Designing a nanobody against a Phenylobacterium MmcQ/YjbR family protein

A surface that mixes charged and nonpolar side chains sets a binder two tasks at once. It has to cover nonpolar groups, and it has to compensate any charged group that loses its water in the process. Our target, an MmcQ/YjbR family DNA-binding protein from Phenylobacterium, presents such a mixture across its strands, loops and helices.

Target sequence: MVTPDNLRHLALLLPETQEGDDHGKPAFLVGKKIFCTLSEEAAVVRLAAEDQHNLLEDGVIEAIPGYWGRKGWTRVHLPAADEARVKTLPRLAWDGVAPKRIPRP

Starting nanobody sequence: QWQLVESGGGLVQAGGSLRLSCTASGFTASTYLTGWYRQTAGNEREWVAFITPSGRTNYADSVKGRFTISRDNAKNTVYLQMNSLKPEDTAVYYCATRDTRGLYEYRYWGQGTPVTVSS

Predicted starting complex, target first:
Amino acid sequence: MVTPDNLRHLALLLPETQEGDDHGKPAFLVGKKIFCTLSEEAAVVRLAAEDQHNLLEDGVIEAIPGYWGRKGWTRVHLPAADEARVKTLPRLAWDGVAPKRIPRP
Amino acid sequence: QWQLVESGGGLVQAGGSLRLSCTASGFTASTYLTGWYRQTAGNEREWVAFITPSGRTNYADSVKGRFTISRDNAKNTVYLQMNSLKPEDTAVYYCATRDTRGLYEYRYWGQGTPVTVSS
Repeated sequence: MVTPDNLRHLALLLPETQEGDDHGKPAFLVGKKIFCTLSEEAAVVRLAAEDQHNLLEDGVIEAIPGYWGRKGWTRVHLPAADEARVKTLPRLAWDGVAPKRIPRP
Repeated sequence: QWQLVESGGGLVQAGGSLRLSCTASGFTASTYLTGWYRQTAGNEREWVAFITPSGRTNYADSVKGRFTISRDNAKNTVYLQMNSLKPEDTAVYYCATRDTRGLYEYRYWGQGTPVTVSS
């Protein structure tokens, strides 16, 4: 299982990423935009539409219902999700919000 | 209205087997991520096994190869077959279902079924 701490470390390796707080949950930002939040057993990441579509798995990786899901916000259940897939999520989410001036690693 | 009822716990000797059952009411268990947690005294609940709506299973490392999660959709019931039990498997076992229909997820829990594995 990929843990919330594992994802925190992966997110903080991304250029200009800062850790903040979103309603009591760790949040990760670049360019003042949140791209990832973490909880005990879940992550919520903002994904580009194609990435979101390709990653959906009922009960495990699901778009947030309504407006937020249509903007790319996606909930991931960490114990049930594929580890290799989960480890790619911070970079995918960061790519979608990071200012273009920042070189992509 | 969503309810989960566990059964099948008890006392068993090390090396033995038990089968736990979790029967859902108020919803269709196969629609949601459903699984098992366990809790020992003084510790937080730990994840044991999950089964996804599509039938994919996942297990904690400590139980891989010994425990099997399965589902009977006609009975709206999820099972945990526990083989080769060890004293460290002694815990209260909880069934849980994740409701992700809204903006926030909620977990519905059963009341728990105690399992004691004696040496």

All structures here are computed rather than measured, as is every verdict on whether a mutation helps, harms or preserves binding. Each trial mutates the best design so far, beginning with a nanobody that the calculation cannot place reliably on the target.

Trial 1. T31->R/T100->G/L103->F is predicted to weaken binding relative to the starting design. The mutations add a positive charge to the binder's CDR1 loop, and remove one side chain and add an aromatic ring in CDR3. Neither design has a dependable position on the target, so contacts cannot explain the result. The starting design stays.

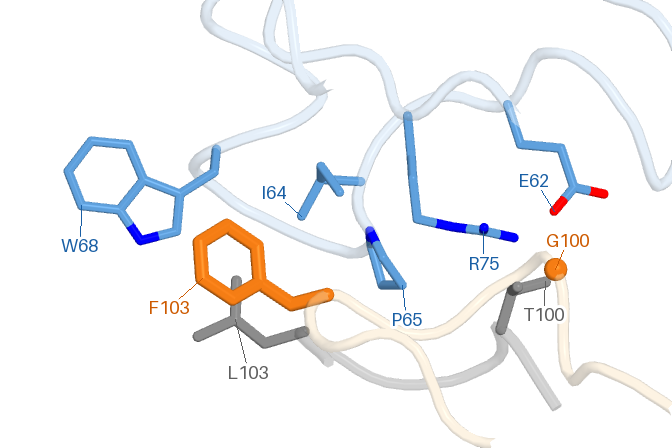
L103->F and T100->G near target E62, I64, W68 and R75, with old side chains in gray, new ones in orange and target residues in blue. In every panel, a dashed line is a polar contact in that particular model; some don't hold up in repeat predictions, and the text doesn't count them.

Trial 2. R98->I/T100->G/R107->T leaves predicted binding about the same. CDR3 loses two positive charges, but the nanobody still finds no well-defined place on the target, and there are no contacts to interpret. The mutations are not kept.

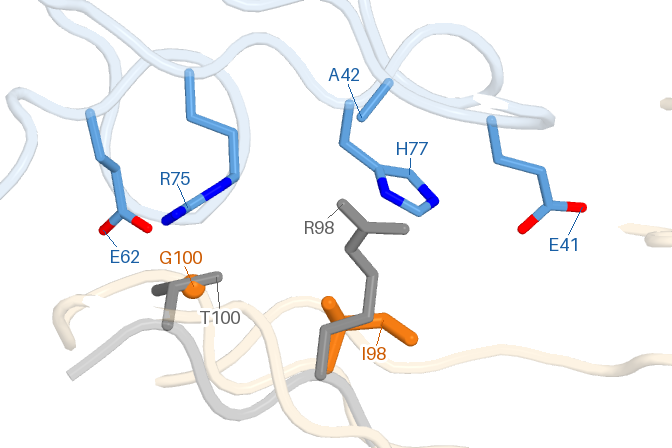
R98->I and T100->G, shown with target E41, E62, R75 and H77.

Trial 3. S54->G/N58->V/T100->G/L103->F is predicted to strengthen binding, and gives the new best design so far. An interface can now be read. In CDR3, F103 rests against target I64 and W68, a nonpolar pair well suited to an aromatic ring, and the backbone of G100 forms a hydrogen bond with target R75. In CDR2, V58 meets target A80, while G54 makes no lasting contact. Both CDR3 mutations also appear in the disfavored trial 1, so the accompanying changes evidently matter, and no single mutation can take the credit.

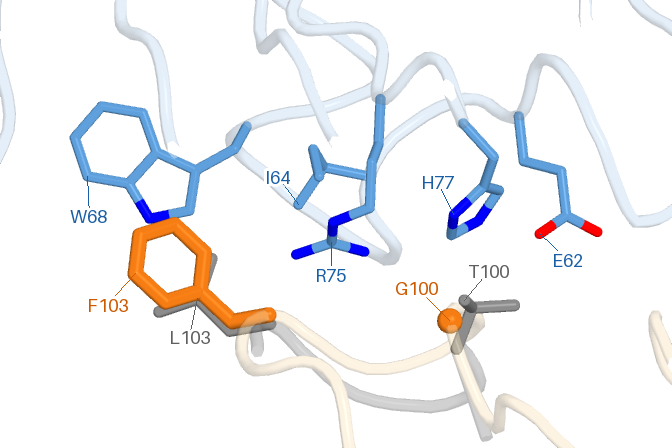
L103->F and T100->G beside target I64, W68, R75 and H77.

Trial 4. With V58->Y/R107->L, the nanobody is predicted to bind more weakly, and the pair is dropped. Y58 still reaches target A80, and adds contact with target V60 and a hydrogen bond to target E57. Binder T52 also gains contacts. However, L107 cannot keep the arginine's salt bridge to target E41, and binder L33, W47 and F50 lose touch with target A80, M1 and P79, respectively. These losses may outweigh the local gains.

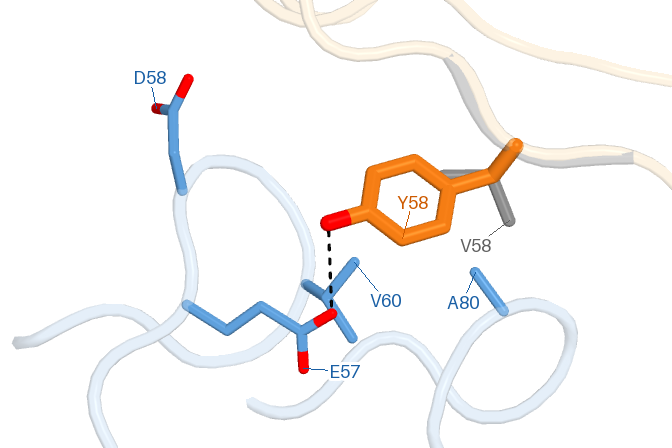
V58->Y with target E57, D58, V60 and A80, the old binder superposed on the new pose.

Trial 5. P53->S makes essentially no difference to predicted binding. The CDR2 proline lies against target D58 and G59, whereas serine has no regular partner. The binder shifts, bringing its W47 and F50 onto target A80 while its L33 leaves target H77 and A80. One set of contacts seems to be traded for another of similar worth. P53 stays.

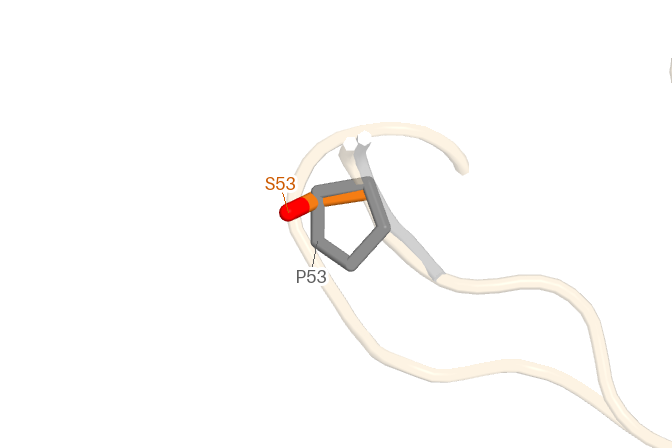
P53->S, with the old binder superposed on the new pose and no target residue near enough to draw.

Trial 6. The calculation disfavors V58->N/G100->T, which restores two starting residues. N58 exchanges nonpolar contact with target A80 for a hydrogen bond to the backbone of target P79. T100 hydrogen-bonds to target E62, replacing the glycine's backbone bond to target R75. Polar groups must give up water to form such bonds, which may be why these fail to repay what is lost. V58 and G100 remain.

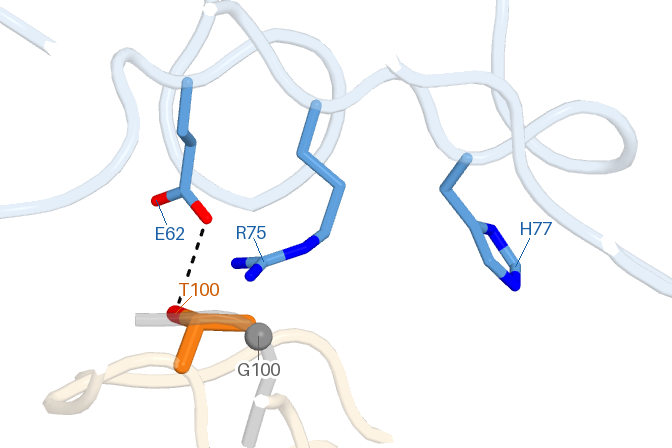
G100->T next to target E62, R75 and H77.

Trial 7. R56->M/G100->P/G102->F is predicted to weaken binding greatly and is discarded. Beforehand, R56 in CDR2 forms a salt bridge with target E57 and a hydrogen bond to the backbone of target A80, and both glycines bond to target R75 through their backbones. Afterward, the binder cannot be placed reliably. Methionine lacks the charge, and proline and phenylalanine restrict the backbone more than glycine does, so any of the three could be responsible.

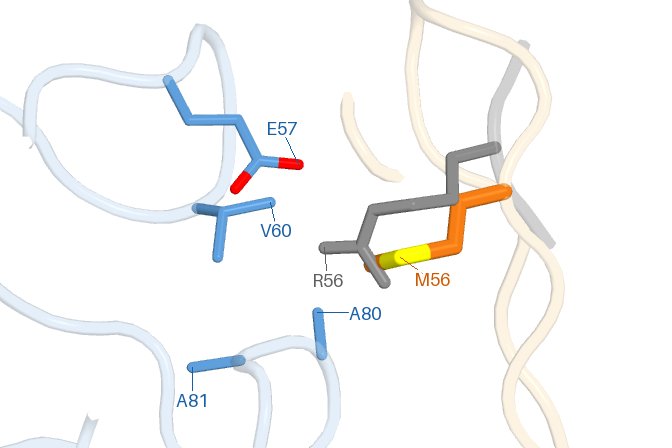
R56->M among target E57, V60, A80 and A81.

Trial 8. R98->I is favored by the calculation and is carried forward. The CDR3 arginine only grazes target H77, while isoleucine sits firmly against it. Farther along the loop, the backbone of F103 gains a hydrogen bond to target K25, and E105 comes against target A42. Since this mutation stands alone, the gain belongs to it. A compact, uncharged side chain probably fits the histidine ring better and lets the loop settle.

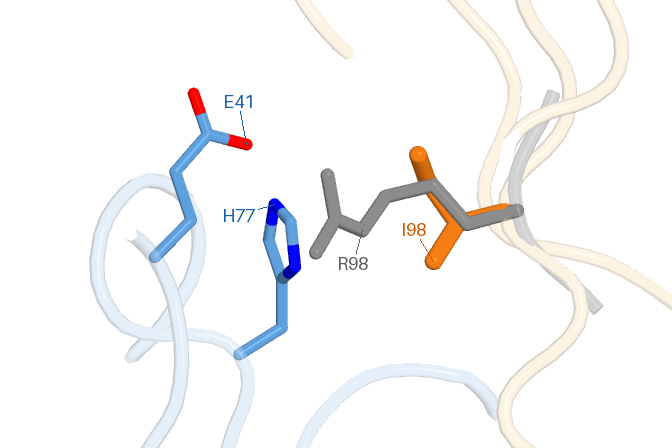
R98->I with target E41 and H77.

Trial 9. The variant F50->L/P53->A/Y104->F is predicted to bind much more weakly and is set aside. In the best design so far, F50 covers target P79, P53 meets target D58 and G59, and Y104 leans on target K25. The variant has no trustworthy binding geometry. Because serine is tolerated at position 53 in trial 5, suspicion falls more on the lost ring at 50 or the lost hydroxyl at 104, though neither is tested alone.

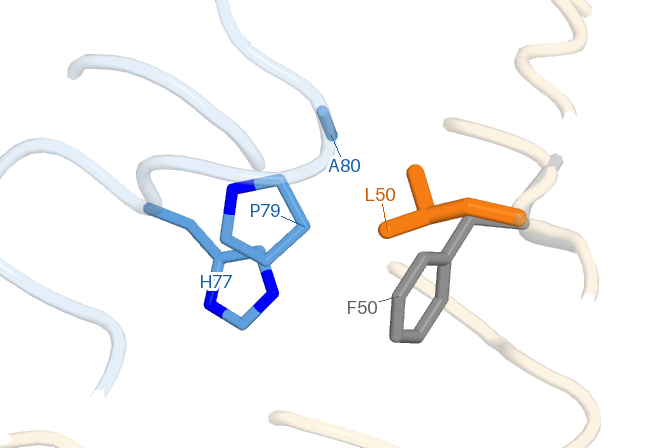
F50->L near target H77, P79 and A80, the variant superposed on the earlier design's pose.

Trial 10. V58->I/G100->A/F103->L/E105->D is strongly disfavored by the calculation, and none of it is kept. I58 and A100 preserve their predecessors' contacts. The ring of F103, however, touches target V44, I64, W68 and W73, of which leucine retains only I64, and the backbone hydrogen bond at this position moves from target K25 to R75. The shorter D105 keeps the salt bridge to target R75 but loses target A42 and H77. Reduced reach at 103 and 105 is a plausible cause.

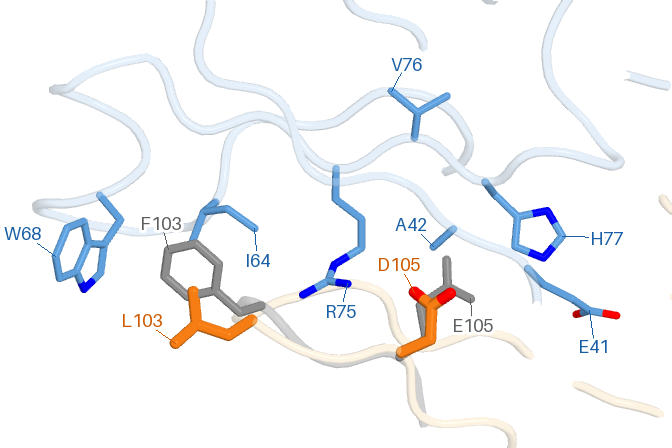
F103->L and E105->D, shown with target A42, I64, W68, R75 and H77.

Trial 11. R56->G alone is predicted to weaken binding sharply. Removing the side chain takes away the group that pairs with target E57 and bonds to the backbone of target A80, and the complex no longer has a well-defined arrangement. Glycine may also loosen CDR2, but together with trial 7 the result suggests that this arginine is an anchor. R56 stays.

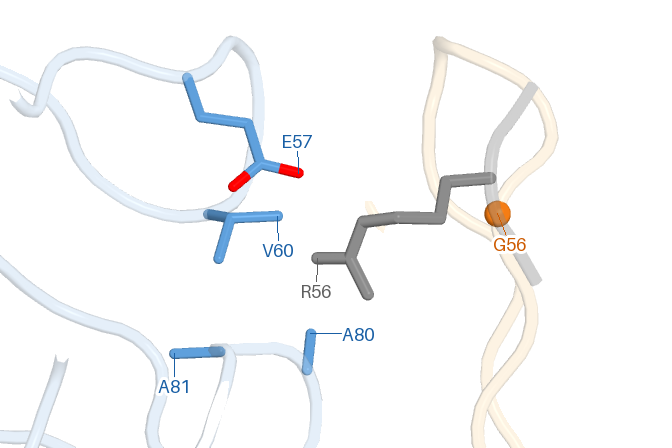
R56->G beside target E57, V60, A80 and A81.

Trial 12. With D99->T/Y104->E, the nanobody is predicted to bind more tightly and becomes the best design so far. Position 99 has no persistent target contact before or after. At 104, the tyrosine's contact with target K25 becomes a salt bridge. There are apparent costs: binder F103 loses its backbone bond to that lysine, and binder E105 leaves target R75 and lies near the like-charged target E41. The new charge pair is the visible candidate for the gain, although T99 could act through loop shape.

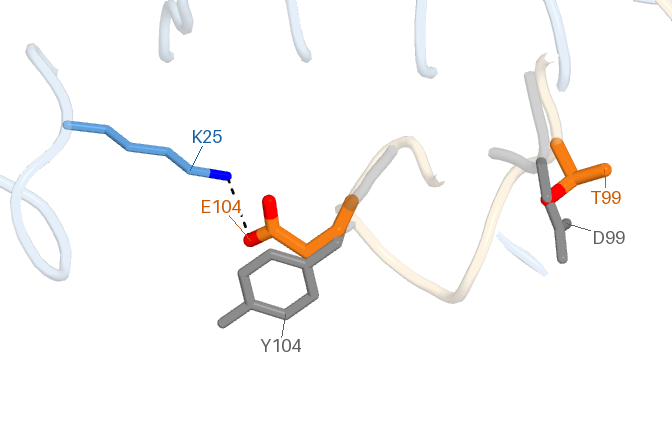
Y104->E and D99->T, with target K25.

Trial 13. I98->R/E104->Y/E105->D/R107->Y is predicted to weaken binding and is not adopted. R98 keeps contact with target H77 and adds a salt bridge to target E62 and a hydrogen bond to the backbone of target G59, but it approaches the positive target R75. D105 pairs with that arginine while giving up target A42 and H77. Y104 merely brushes target K25 and R75, and Y107 hydrogen-bonds to target E41 and H77. Each tyrosine costs a salt bridge, and those losses, with the repulsion at 98, may outweigh the new bonds.

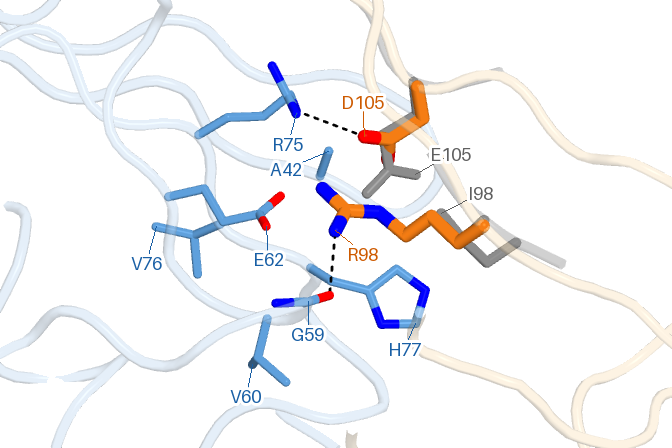
E105->D and I98->R among target A42, G59, E62, R75 and H77.

Trial 14. L33->R/V58->N/G100->T gives a design predicted to bind far more weakly, so it is discarded. L33 in CDR1 normally nestles against target G59, H77 and A80, V58 shares that alanine, and G100 lightly touches target R75. The variant cannot be positioned with confidence. A long, charged side chain probably fits poorly in the leucine's place, but the other two mutations are already disfavored as a pair in trial 6.

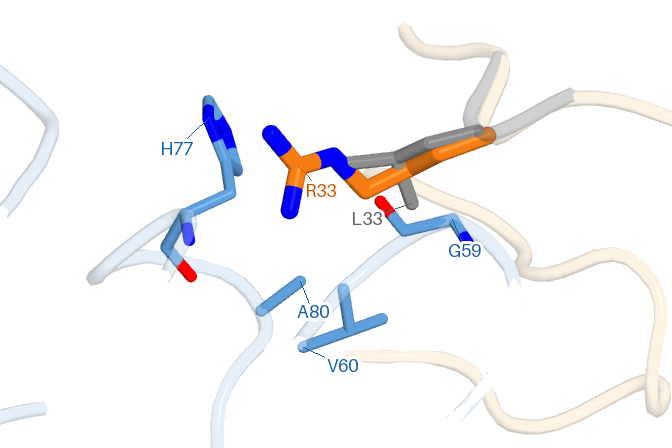
L33->R near target G59, V60, H77 and A80, the variant superposed on the earlier design's pose.

Trial 15. G54->S/V58->R/I98->R/E104->Y is heavily disfavored by the calculation, and the best design so far stands. G54 has no regular partner, but the other mutations replace the nonpolar groups facing target A80 and H77 with charges and remove the acid paired with target K25. No reliable complex results, so we can only infer that these changes add up.

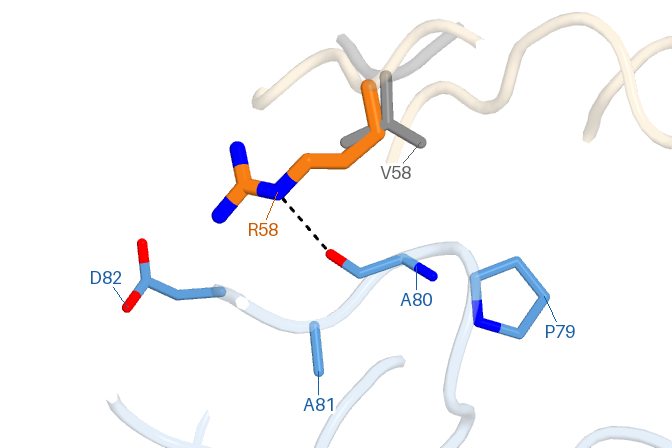
V58->R with target P79, A80, A81 and D82.

Trial 16. A29->V/G100->Q/R107->T is predicted to strengthen binding, and all three mutations are kept. Where G100 only skims target R75, glutamine lies along target I64, P65 and R75 and hydrogen-bonds to both that arginine and the backbone of target A63. Binder E105 regains its salt bridge to target R75, while binder G102 loses its backbone bond there. Neither V29 nor T107 makes lasting contact, and the salt bridge from 107 to target E41 is gone. Q100 is the likeliest contributor, although it is not tested alone.

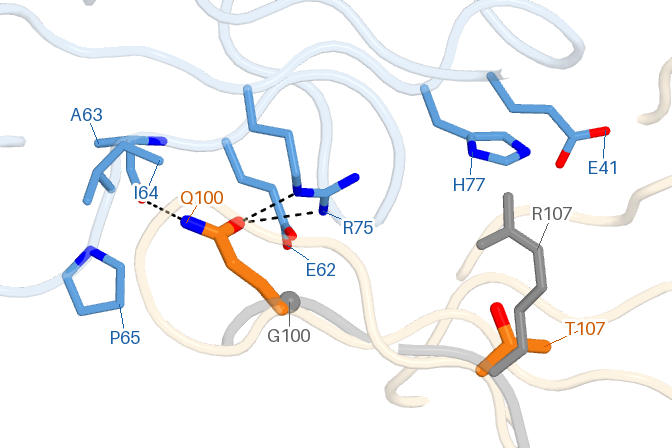
G100->Q and R107->T, shown with target E41, A63, I64, P65 and R75.

Trial 17. P53->Y/E105->D is predicted to weaken binding severely and is dropped. P53 lies against target D58 and G59, and E105 engages target A42, R75 and H77, but the variant has no dependable placement. Tyrosine may be too bulky at a position that tolerates serine, and aspartate may be too short to serve all the glutamate's partners. The two effects cannot be separated.

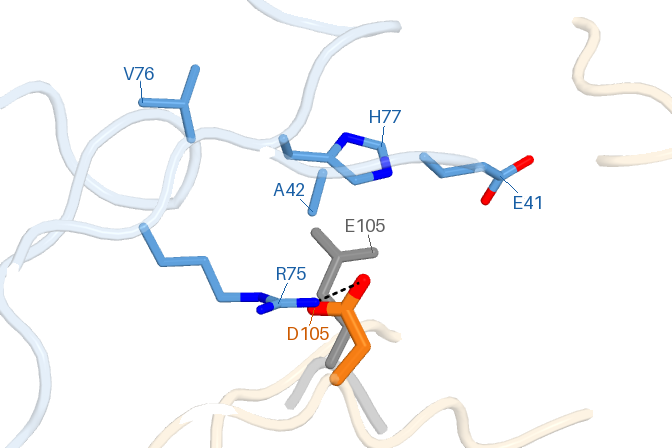
E105->D beside target E41, A42, R75 and H77.

The best design overall comes from trial 16 and is predicted to bind much more tightly than the start. It accumulates the changes of trials 3, 8, 12 and 16, which amount to A29->V/S54->G/N58->V/R98->I/D99->T/T100->Q/L103->F/Y104->E/R107->T.

Final sequence: QWQLVESGGGLVQAGGSLRLSCTASGFTVSTYLTGWYRQTAGNEREWVAFITPGGRTVYADSVKGRFTISRDNAKNTVYLQMNSLKPEDTAVYYCATITQRGFEEYTYWGQGTPVTVSS

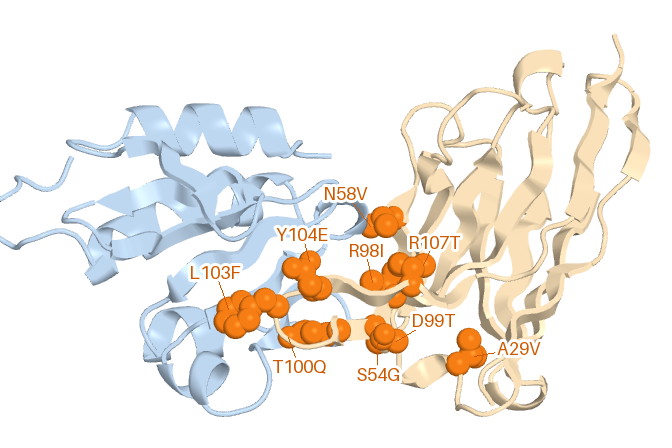
The whole final complex, with the target in pale blue, the binder in pale orange and side chains that differ from the start as orange spheres.

What does this target want from a binder? The predictions favor nonpolar cover in two places. Binder L33, F50, V58 and I98, helped by framework W47, cover the region of target H77, P79 and A80, while an aromatic ring at binder position 103 spans target V44, I64, W68 and W73.

Around these, the predictions favor polar side chains long enough to reach their partners: arginine at 56 for target E57, glutamate at 104 for target K25, glutamate at 105 for target R75 and H77, and glutamine at 100 for target R75 and the A63 backbone. The evidence is cleanest for R56 and I98, each tested by a single mutation. The rest is inferred from contacts and combined changes.

The calculation argues against removing R56. With less certainty, it also argues against arginine in place of the nonpolar residues at 33 and 58, leucine in place of the rings at 50 and 103, and aspartate at 105. Several disfavored variants gain hydrogen bonds or salt bridges, so each new bond has to be weighed against the contacts it displaces.